# Changing a minibinder's side chains against an S33 domain protein

The target is a serine aminopeptidase S33 domain-containing protein, and the sequence shown may be just one domain of it. The site is built mostly from helices and loops, with a short stretch of strand, and mixes hydrophobic, polar and positively charged side chains.

Target sequence: MNIKEKNITIQGEYAIGATITYENEQKKSPAVVIIMGTGQLDRDGNGFGFKSNIYKELAQTFAEFGYVSARYDKRGTHASGGNFIRTGLSDLVNDAISVIQYLKKQPYVDADRILVCGHSEGTMITALLSEKEETAGLILLGGAGMSLKDALYYQNTRVAAEIPNLKGVAGAIFRKSFDLKKQLALIDDLFRKSKETTKDKVYAKGAVMPAKWLREHGAYTTADYNAILKSYGKPILAVTGKADMQADYRMLDALQGVSHITCSAPEGLTHILRVDHGDNSMLKLKKTYRELMKKPLDSDLKASIKNWLDTSF

Starting minibinder, 67 residues: KAKFISFEEFFEKDLEEKVAVVVELTKGMPPEINQDLIDLHQLFYDFKFNLEDFYNNLVEEVKEFEK

A model of the two together, with the target as the first chain:
């Protein structure tokens, strides 16, 4: 297996720094656009102190399966132009569409067989783009069936459940000051304030806030995303692991029983697509991820993606 | 005098460690400073851009208080 990569620039509203991963340019192949989650990690899934390689390993996996893949830097980060703090959900959707359109024009790509693989926030971007750009199928990893607001509620609820056991002076302060009801109201207030301005960024709570991003995410509910996926009508694979601390696998329940949607909630699969059978603690998340990142992506996950691809296309 | 760490080191700490750093940095300061951390703690996991600006502002507030 001789897997090759080439770094290119794709012209969207701003320049998009991207990597194409493939085995053979001499024949038309199906393709996958890989869409990363929240934050400023690079196109490989790496940042300072965080070397997950999630999207690099997904790209290599798709190439081993005979797919061309494209992964790219998020707007306003690394090799992509624009401004990260001013970037909204609609901008992220448009950038993904620009990458899809680029692939449709390549002589080595079968334009009728372009899939999208979204991870985390990428699952929301994938759902929204599917209403605007023709695609052959969707792979949703660690986020299907959730709005950003519901993901934040889920994560805060998990933290709240762990605070009673937090040790030391910090624990005493959090137990006295942390109130789940207050935290959920603060989330609601952030989304509400984002609607009260037309600015792309504002200063709030001691930080520069991405108002456009919050406002545009706040326009979509979990029900909206589910309705889009149910209406899509072409094959969807939705995987959220039972050990995912950032996305709730139980949200897949709303997608069960839909003929074109295959749902899976593997035991021990985490948000970084490695398996952990530990205590699944939000308070130890970074320690857990530092150890898990030493392993490749879960092989059972890769096998299940292969099987789904082979049976659906 | 406060001992500062880089934002990169702070960002990589888990929640209990981040809280411990902020509590130590703000020792002797008004407790309102700790409330900002509590209000933003969920952003520590997913929203690096917001956390970096928060941490830099916290460091500057501590420096001003110690003058």
């Amino acid at each position: 297996m001789n897997i090759k990569e080439k770094n290119i620039t794709i012209q969207g509203e701003y320049a998009i720094g991207a990597t194409i991963t493939y085995e053979n340019e001499q024949k038309k192949s199906p393709a996958v656009v890989i869409i990363m989650g929240t934050g400023q990690l690079d196109r490989d899934g790496n940042g300072f102190g965080f070397k997950s390689n999630i999207y690099k390993e997904l790209a290599q996996t798709f190439a081993e399966f005979g797919y061309v893949s494209a992964r790219y830097d998020k707007r306003g980060t690394h090799a992509s132009g624009g401004n990260f703090i001013r970037t909204g959900l609609s901008d992220l959707v448009n950038d993904a569409i620009s990458v899809i359109q680029y692939l449709k024009k390549q002589p080595y790509v079968d334009a009728d067989r372009i899939l999208v693989c979204g991870h985390s926030e990428g699952t929301m971007i994938t759902a929204l783009l599917s209403e605007k750009e023709e695609t052959a199928g969707l792979i949703l990893l660690g986020g299907a069936g959730m709005s950003l607001k519901d993901a934040l509620y889920y994560q805060n609820t998990r933290v709240a459940a762990e605070i009673p056991n937090l040790k030391g002076v910090a624990g005493a302060i959090f137990r006295k000051s942390f109130d789940l009801k207050k935290q959920l109201a603060l989330i609601d207030d952030l989304f509400r304030k984002s609607k009260e301005t037309t600015k792309d960024k504002v200063y709030a709570k001691g930080a520069v806030m991405p108002a456009k991003w919050l406002r545009e995410h706040g326009a979509y509910t979990t029900a909206d995303y589910n309705a889009i996926l149910k209406s899509y009508g072409k094959p969807i694979l939705a995987v959220t692991g039972k050990a995912d601390m950032q996305a709730d696998y139980r949200m897949l329940d709303a997608l069960q029983g839909v003929s074109h949607i295959t749902c899976s909630a593997p035991e021990g699969l985490t948000h970084i697509l490695r398996v952990d059978h530990g205590d699944n603690s939000m308070l130890k998340l970074k320690k857990t991820y530092r150890e898990l990142m030493k392993k490749p992506l879960d092989s059972d996950l890769k096998a299940s993606i292969k099987n789904w691809l082979d049976t659906s296309f | 005098k406060a001992k500062f760490i880089s934002f990169e080191e702070f960002f990589e700490k888990d929640l209990e460690e981040k809280v411990a750093v902020v509590v130590e940095l703000t020792k002797g300061m008004p407790p309102e400073i700790n409330q900002d951390l509590i209000d933003l703690h969920q952003l520590f996991y997913d929203f690096k851009f917001n956390l970096e600006d928060f941490y830099n502002n916290l460091v500057e507030e501590v420096k001003e208080f110690e003058k």

All structures and binding outcomes here are computed rather than measured. Each mutant is made from, and compared with, the best design so far, called the parent. The first parent has no reliable predicted pose on the target, so its contacts are unknown.

## D53->A

This change removes a negative charge from binder helix 4. The D53->A form is predicted to perform on a par with the parent, which stays. The alanine only grazes target G206 and A207, probably too lightly to matter.

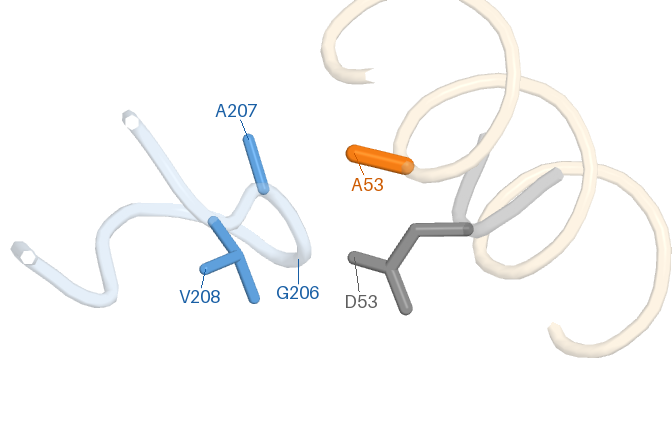
D53->A near target G206, A207 and V208, with the old side chain gray, the new one orange and target residues blue. Here and below, any dashes link polar atoms that lie close in one sampled model; the text counts only contacts that most of the models share.

## V19->L + F49->Y

Binder V19 in helix 2 grows by a carbon, and loop residue F49 gains a hydroxyl. The pair is computed to reduce affinity and is dropped. No dependable pose emerges to explain why.

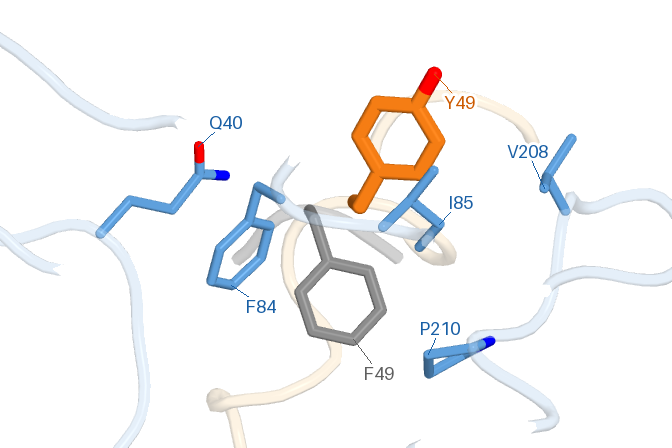
F49->Y with target Q40, F84, I85, V208 and P210.

## E17->K + F49->W

Here binder E17 in helix 2 reverses its charge, while F49 takes a larger ring. The result is a looser predicted binder than the parent. Its placement remains uncertain, and neither change can be singled out.

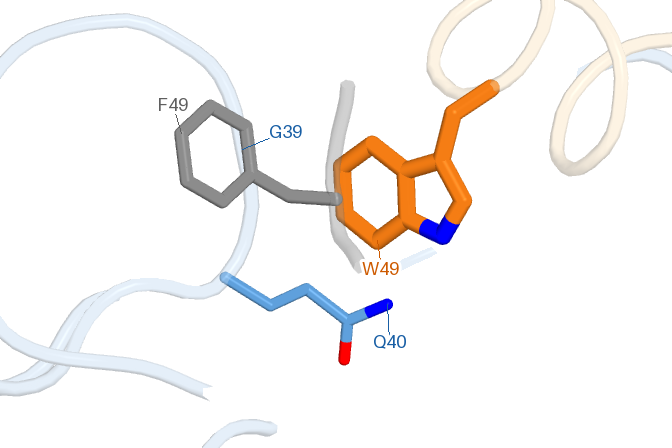
F49->W near target G39 and Q40, with the parent laid onto the mutant's pose.

## Q42->V

In binder helix 3, polar Q42 becomes a short, branched hydrophobic residue. This form performs about as well as the parent in the prediction. It still lacks a clear pose, and the starting design remains the parent.

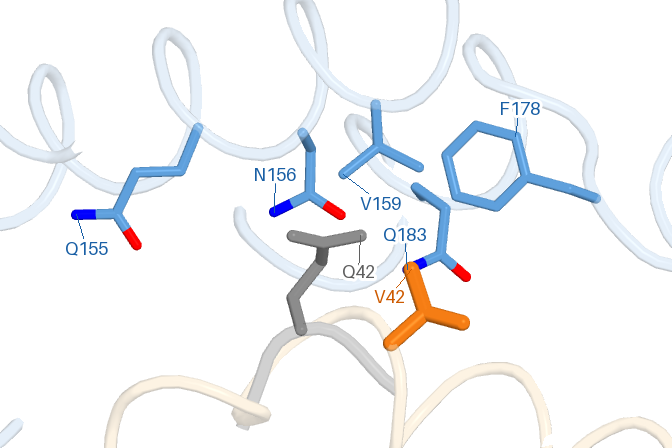
Q42->V with target Q155, N156, V159, F178 and Q183.

## F44->Y + D46->F

Also in binder helix 3, F44 gains a hydroxyl and D46 trades its charge for an aromatic ring. Together they enhance predicted affinity, and this mutant becomes the parent.

A defined pose now appears, with binder Y44 against target A207 and binder F46 against target Q155, N156 and V159. A ring plausibly covers that helical surface better than a carboxylate, which is costly to remove from water, although this mutant does not separate the two changes.

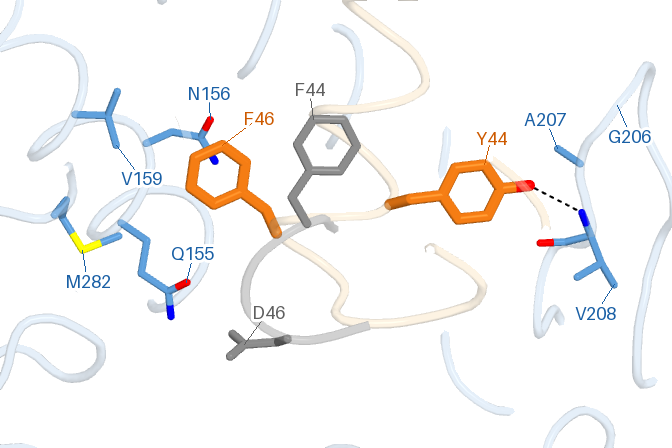
F44->Y + D46->F near target Q155, N156, V159 and A207, with the earlier binder laid onto the mutant's pose.

## F46->T

Binder F46, resting on target Q155, N156 and V159, becomes a small polar residue. The resulting binder is predicted to be far looser than the parent. The defined pose disappears, suggesting that the ring is an anchor that threonine is too short to replace.

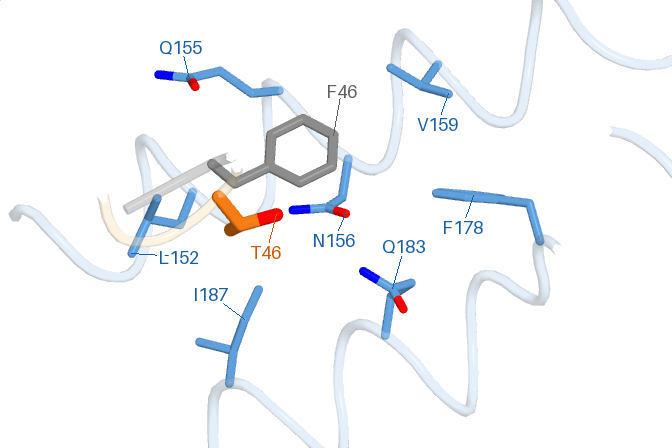
F46->T laid onto the parent's pose, near target Q155, N156, V159 and F178.

## E12->D + F46->Y

Binder E12 in helix 1 makes a salt bridge and a backbone hydrogen bond with target R290. It is shortened, while binder F46, on target Q155, N156 and V159, gains a hydroxyl. This form is computed to perform far worse than the parent.

No reliable pose remains. Aspartate may fall short of the arginine, or the hydroxyl may fit poorly at the interface, or both.

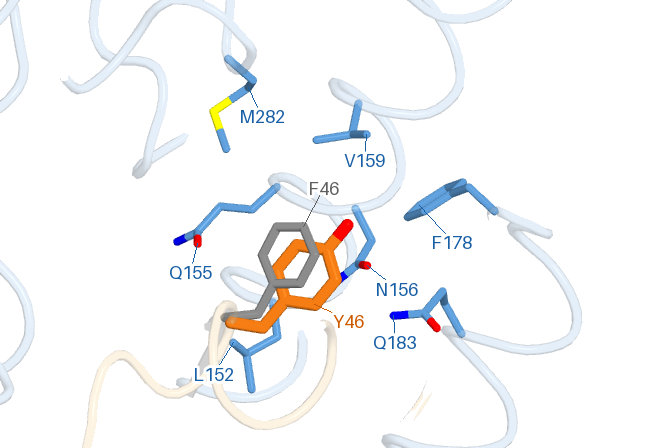
F46->Y laid onto the parent's pose, near target L152, Q155, N156 and V159.

## F11->S + N50->D

Binder F11 in helix 1 lies against target F48, G49 and K286, and binder loop residue N50 hydrogen-bonds to the backbone of target V208. Changing them to serine and aspartate reduces predicted affinity.

The pose becomes uncertain. Serine lacks the ring's packing surface and aspartate lacks the amide's hydrogen-bond donor, so either could be responsible.

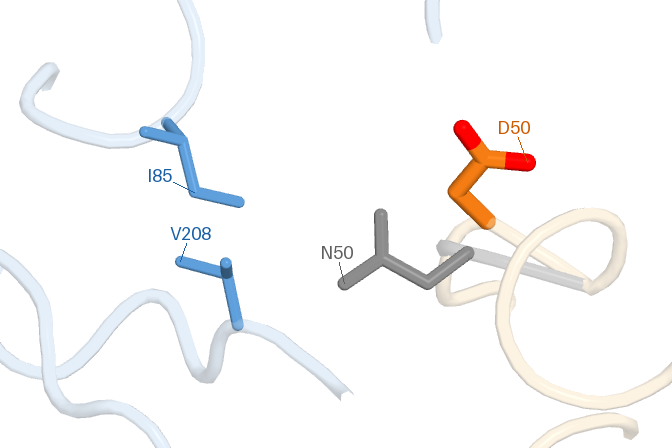
N50->D with target I85 and V208.

## F11->K + E16->M + A20->F

Binder F11, on target F48, G49 and K286, becomes lysine. In binder helix 2, methionine replaces E16, which touches target A170 and hydrogen-bonds to the G171 backbone, and phenylalanine replaces A20, which has no consistent contact. The mutant is a far looser predicted binder than the parent.

It cannot be placed reliably. Lost ring packing, a lost hydrogen bond and added bulk are all possible causes.

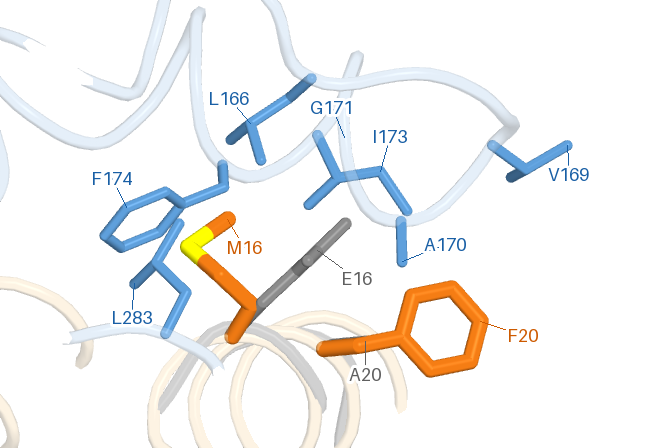
E16->M + A20->F laid onto the parent's pose, near target A170, G171, I173 and F174.

## Q42->F

Binder Q42, which leans on target F178, becomes aromatic. The Q42->F form is predicted to perform far better than the parent and takes its place.

The ring meets target F174, F178 and Q183, and probably gains by joining an aromatic patch. Valine, neutral earlier, has less reach, though it was tried in a different parent. Other contacts shift too: binder E16 exchanges its hydrogen bond to target G171 for a backbone one with target L283, and binder D39 gains a backbone hydrogen bond to target Q183.

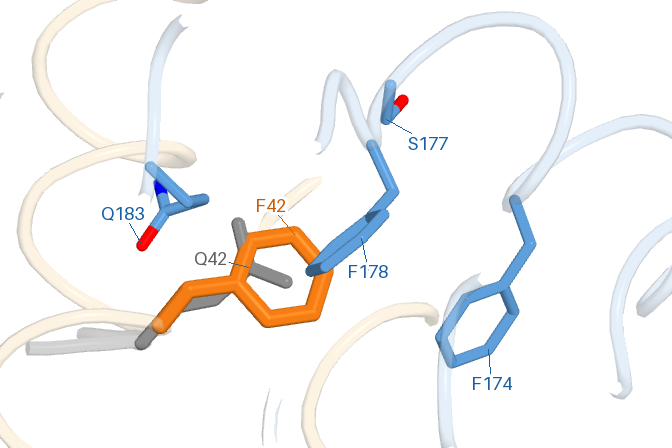
Q42->F with target F174, S177, F178 and Q183.

## N57->F

Binder N57 in helix 4 hydrogen-bonds to the backbone of target G206. Phenylalanine here is computed to enhance affinity and is carried forward.

The ring lies over target K205 and G206, where glycine's exposed backbone and lysine's carbon chain may offer enough packing to outweigh the lost bond. Elsewhere, binder L15 and V23 gain contact with target V159 and I173, respectively.

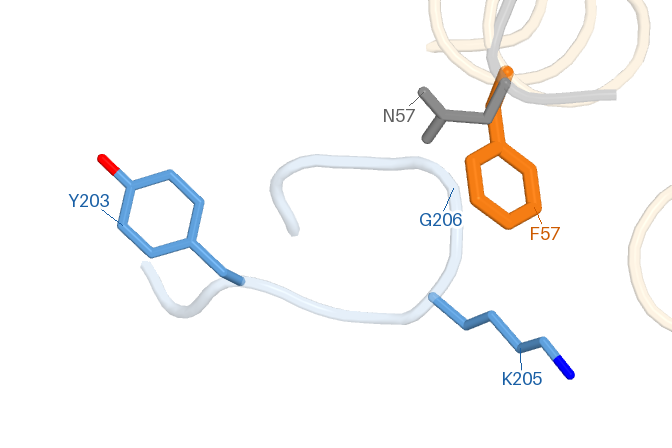
N57->F with target Y203, K205 and G206.

## E8->M

Binder E8 in helix 1 sits against target F48. With methionine there, the binder is predicted to be looser than the parent.

Methionine touches the same residue, so the local contact does not explain the result. Indirect losses may contribute, as binder F11, L15 and V23 part from target K286, V159 and I173, respectively.

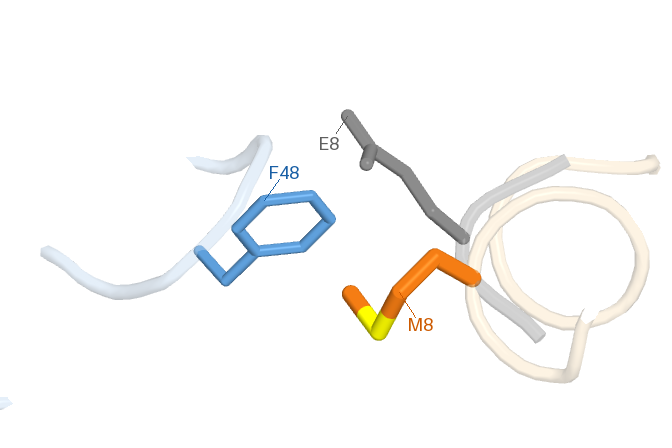
E8->M beside target F48.

## E12->W

Binder E12, the salt-bridge partner of target R290, becomes a bulky, uncharged aromatic. This form performs far worse than the parent in the prediction and has no settled pose. Losing the charge pair is a likely reason, and the large ring may also be hard to accommodate.

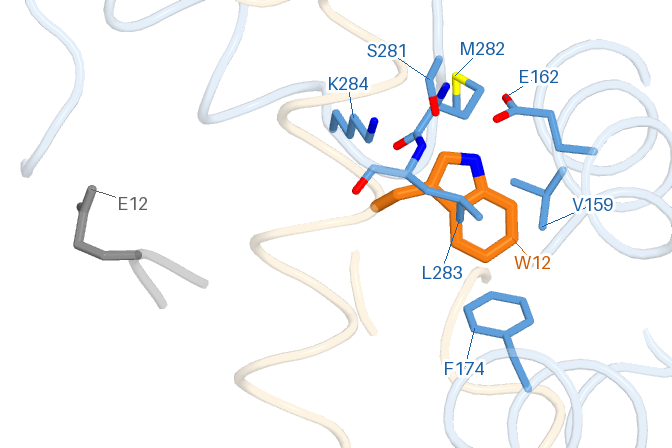
E12->W laid onto the parent's pose, near target F174, M282, L283 and K284.

## V19->L + K48->D + N50->D

Binder V19 touches target F174. In the binder's loop, K48 only brushes target Q155 and Q246, while N50 contacts target A207 and hydrogen-bonds to the V208 backbone. The combination enhances predicted affinity and becomes the parent.

Binder L19 reaches target S177 as well as F174. Binder D48 and D50 hydrogen-bond to target T38 and Q40, respectively, and binder D36 gains a salt bridge with target K205. The loop may now suit its polar neighbours better, but no single change can take the credit. Both V19->L and N50->D appeared in losing mutants, so a combination's result need not apply to each member.

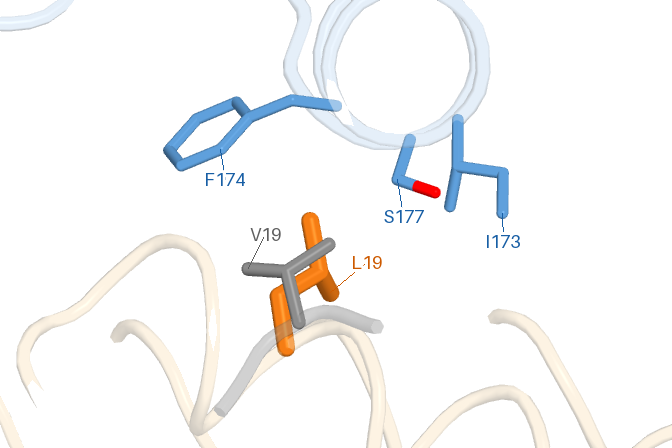
V19->L with target I173, F174 and S177.

## D48->I

Binder D48, which both touches and hydrogen-bonds to target T38, becomes hydrophobic. The resulting binder is predicted to be far looser than the parent.

Isoleucine keeps the contact but loses the bond. Since lysine was tolerated earlier without that bond, a branched, nonpolar side chain may itself be a poor fit for this polar spot.

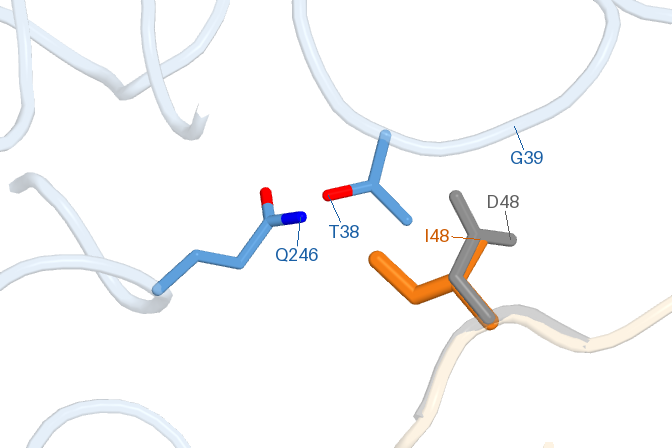
D48->I with target T38, G39 and Q246.

## What this target wants from a binder

The best design is the V19->L + K48->D + N50->D mutant, which also inherits Q42->F + F44->Y + D46->F + N57->F. It is predicted to bind far better than the starting design, with a confidently modelled interface.

Final sequence: KAKFISFEEFFEKDLEEKLAVVVELTKGMPPEINQDLIDLHFLYYFFDFDLEDFYNFLVEEVKEFEK

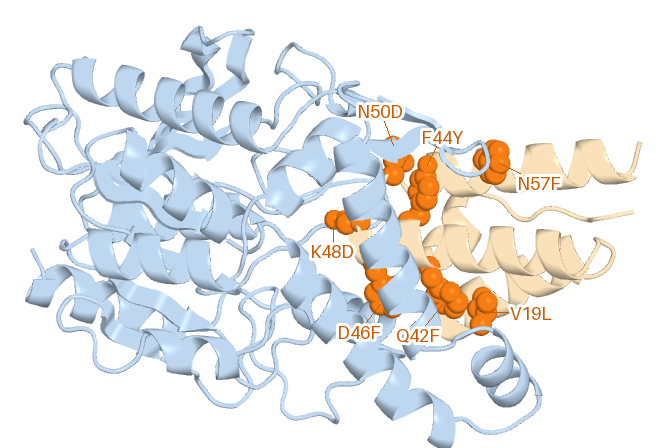
The whole final complex, with the target pale blue, the binder pale orange and side chains that differ from the start as orange spheres.

The predictions favor an aromatic core on binder helix 3, with F42 against target F174 and F178, and F46 against target Q155, N156 and V159. Binder F57 adds a ring over target G206. Single changes support each of these. Binder F47, never varied, and F49 meet hydrophobic target residues including L190, W213 and L214. Binder F11, L19 and Y44 extend the packing, though they were changed only in combinations.

Around this core, the predictions favor acidic side chains with specific partners: binder E12 with target R290, binder D48 with target T38 and, less certainly, binder D50 with target Q40. They disfavor a small polar residue at binder position 46, and they disfavor adding hydrophobicity indiscriminately, as E8->M, E12->W and D48->I each lower computed affinity.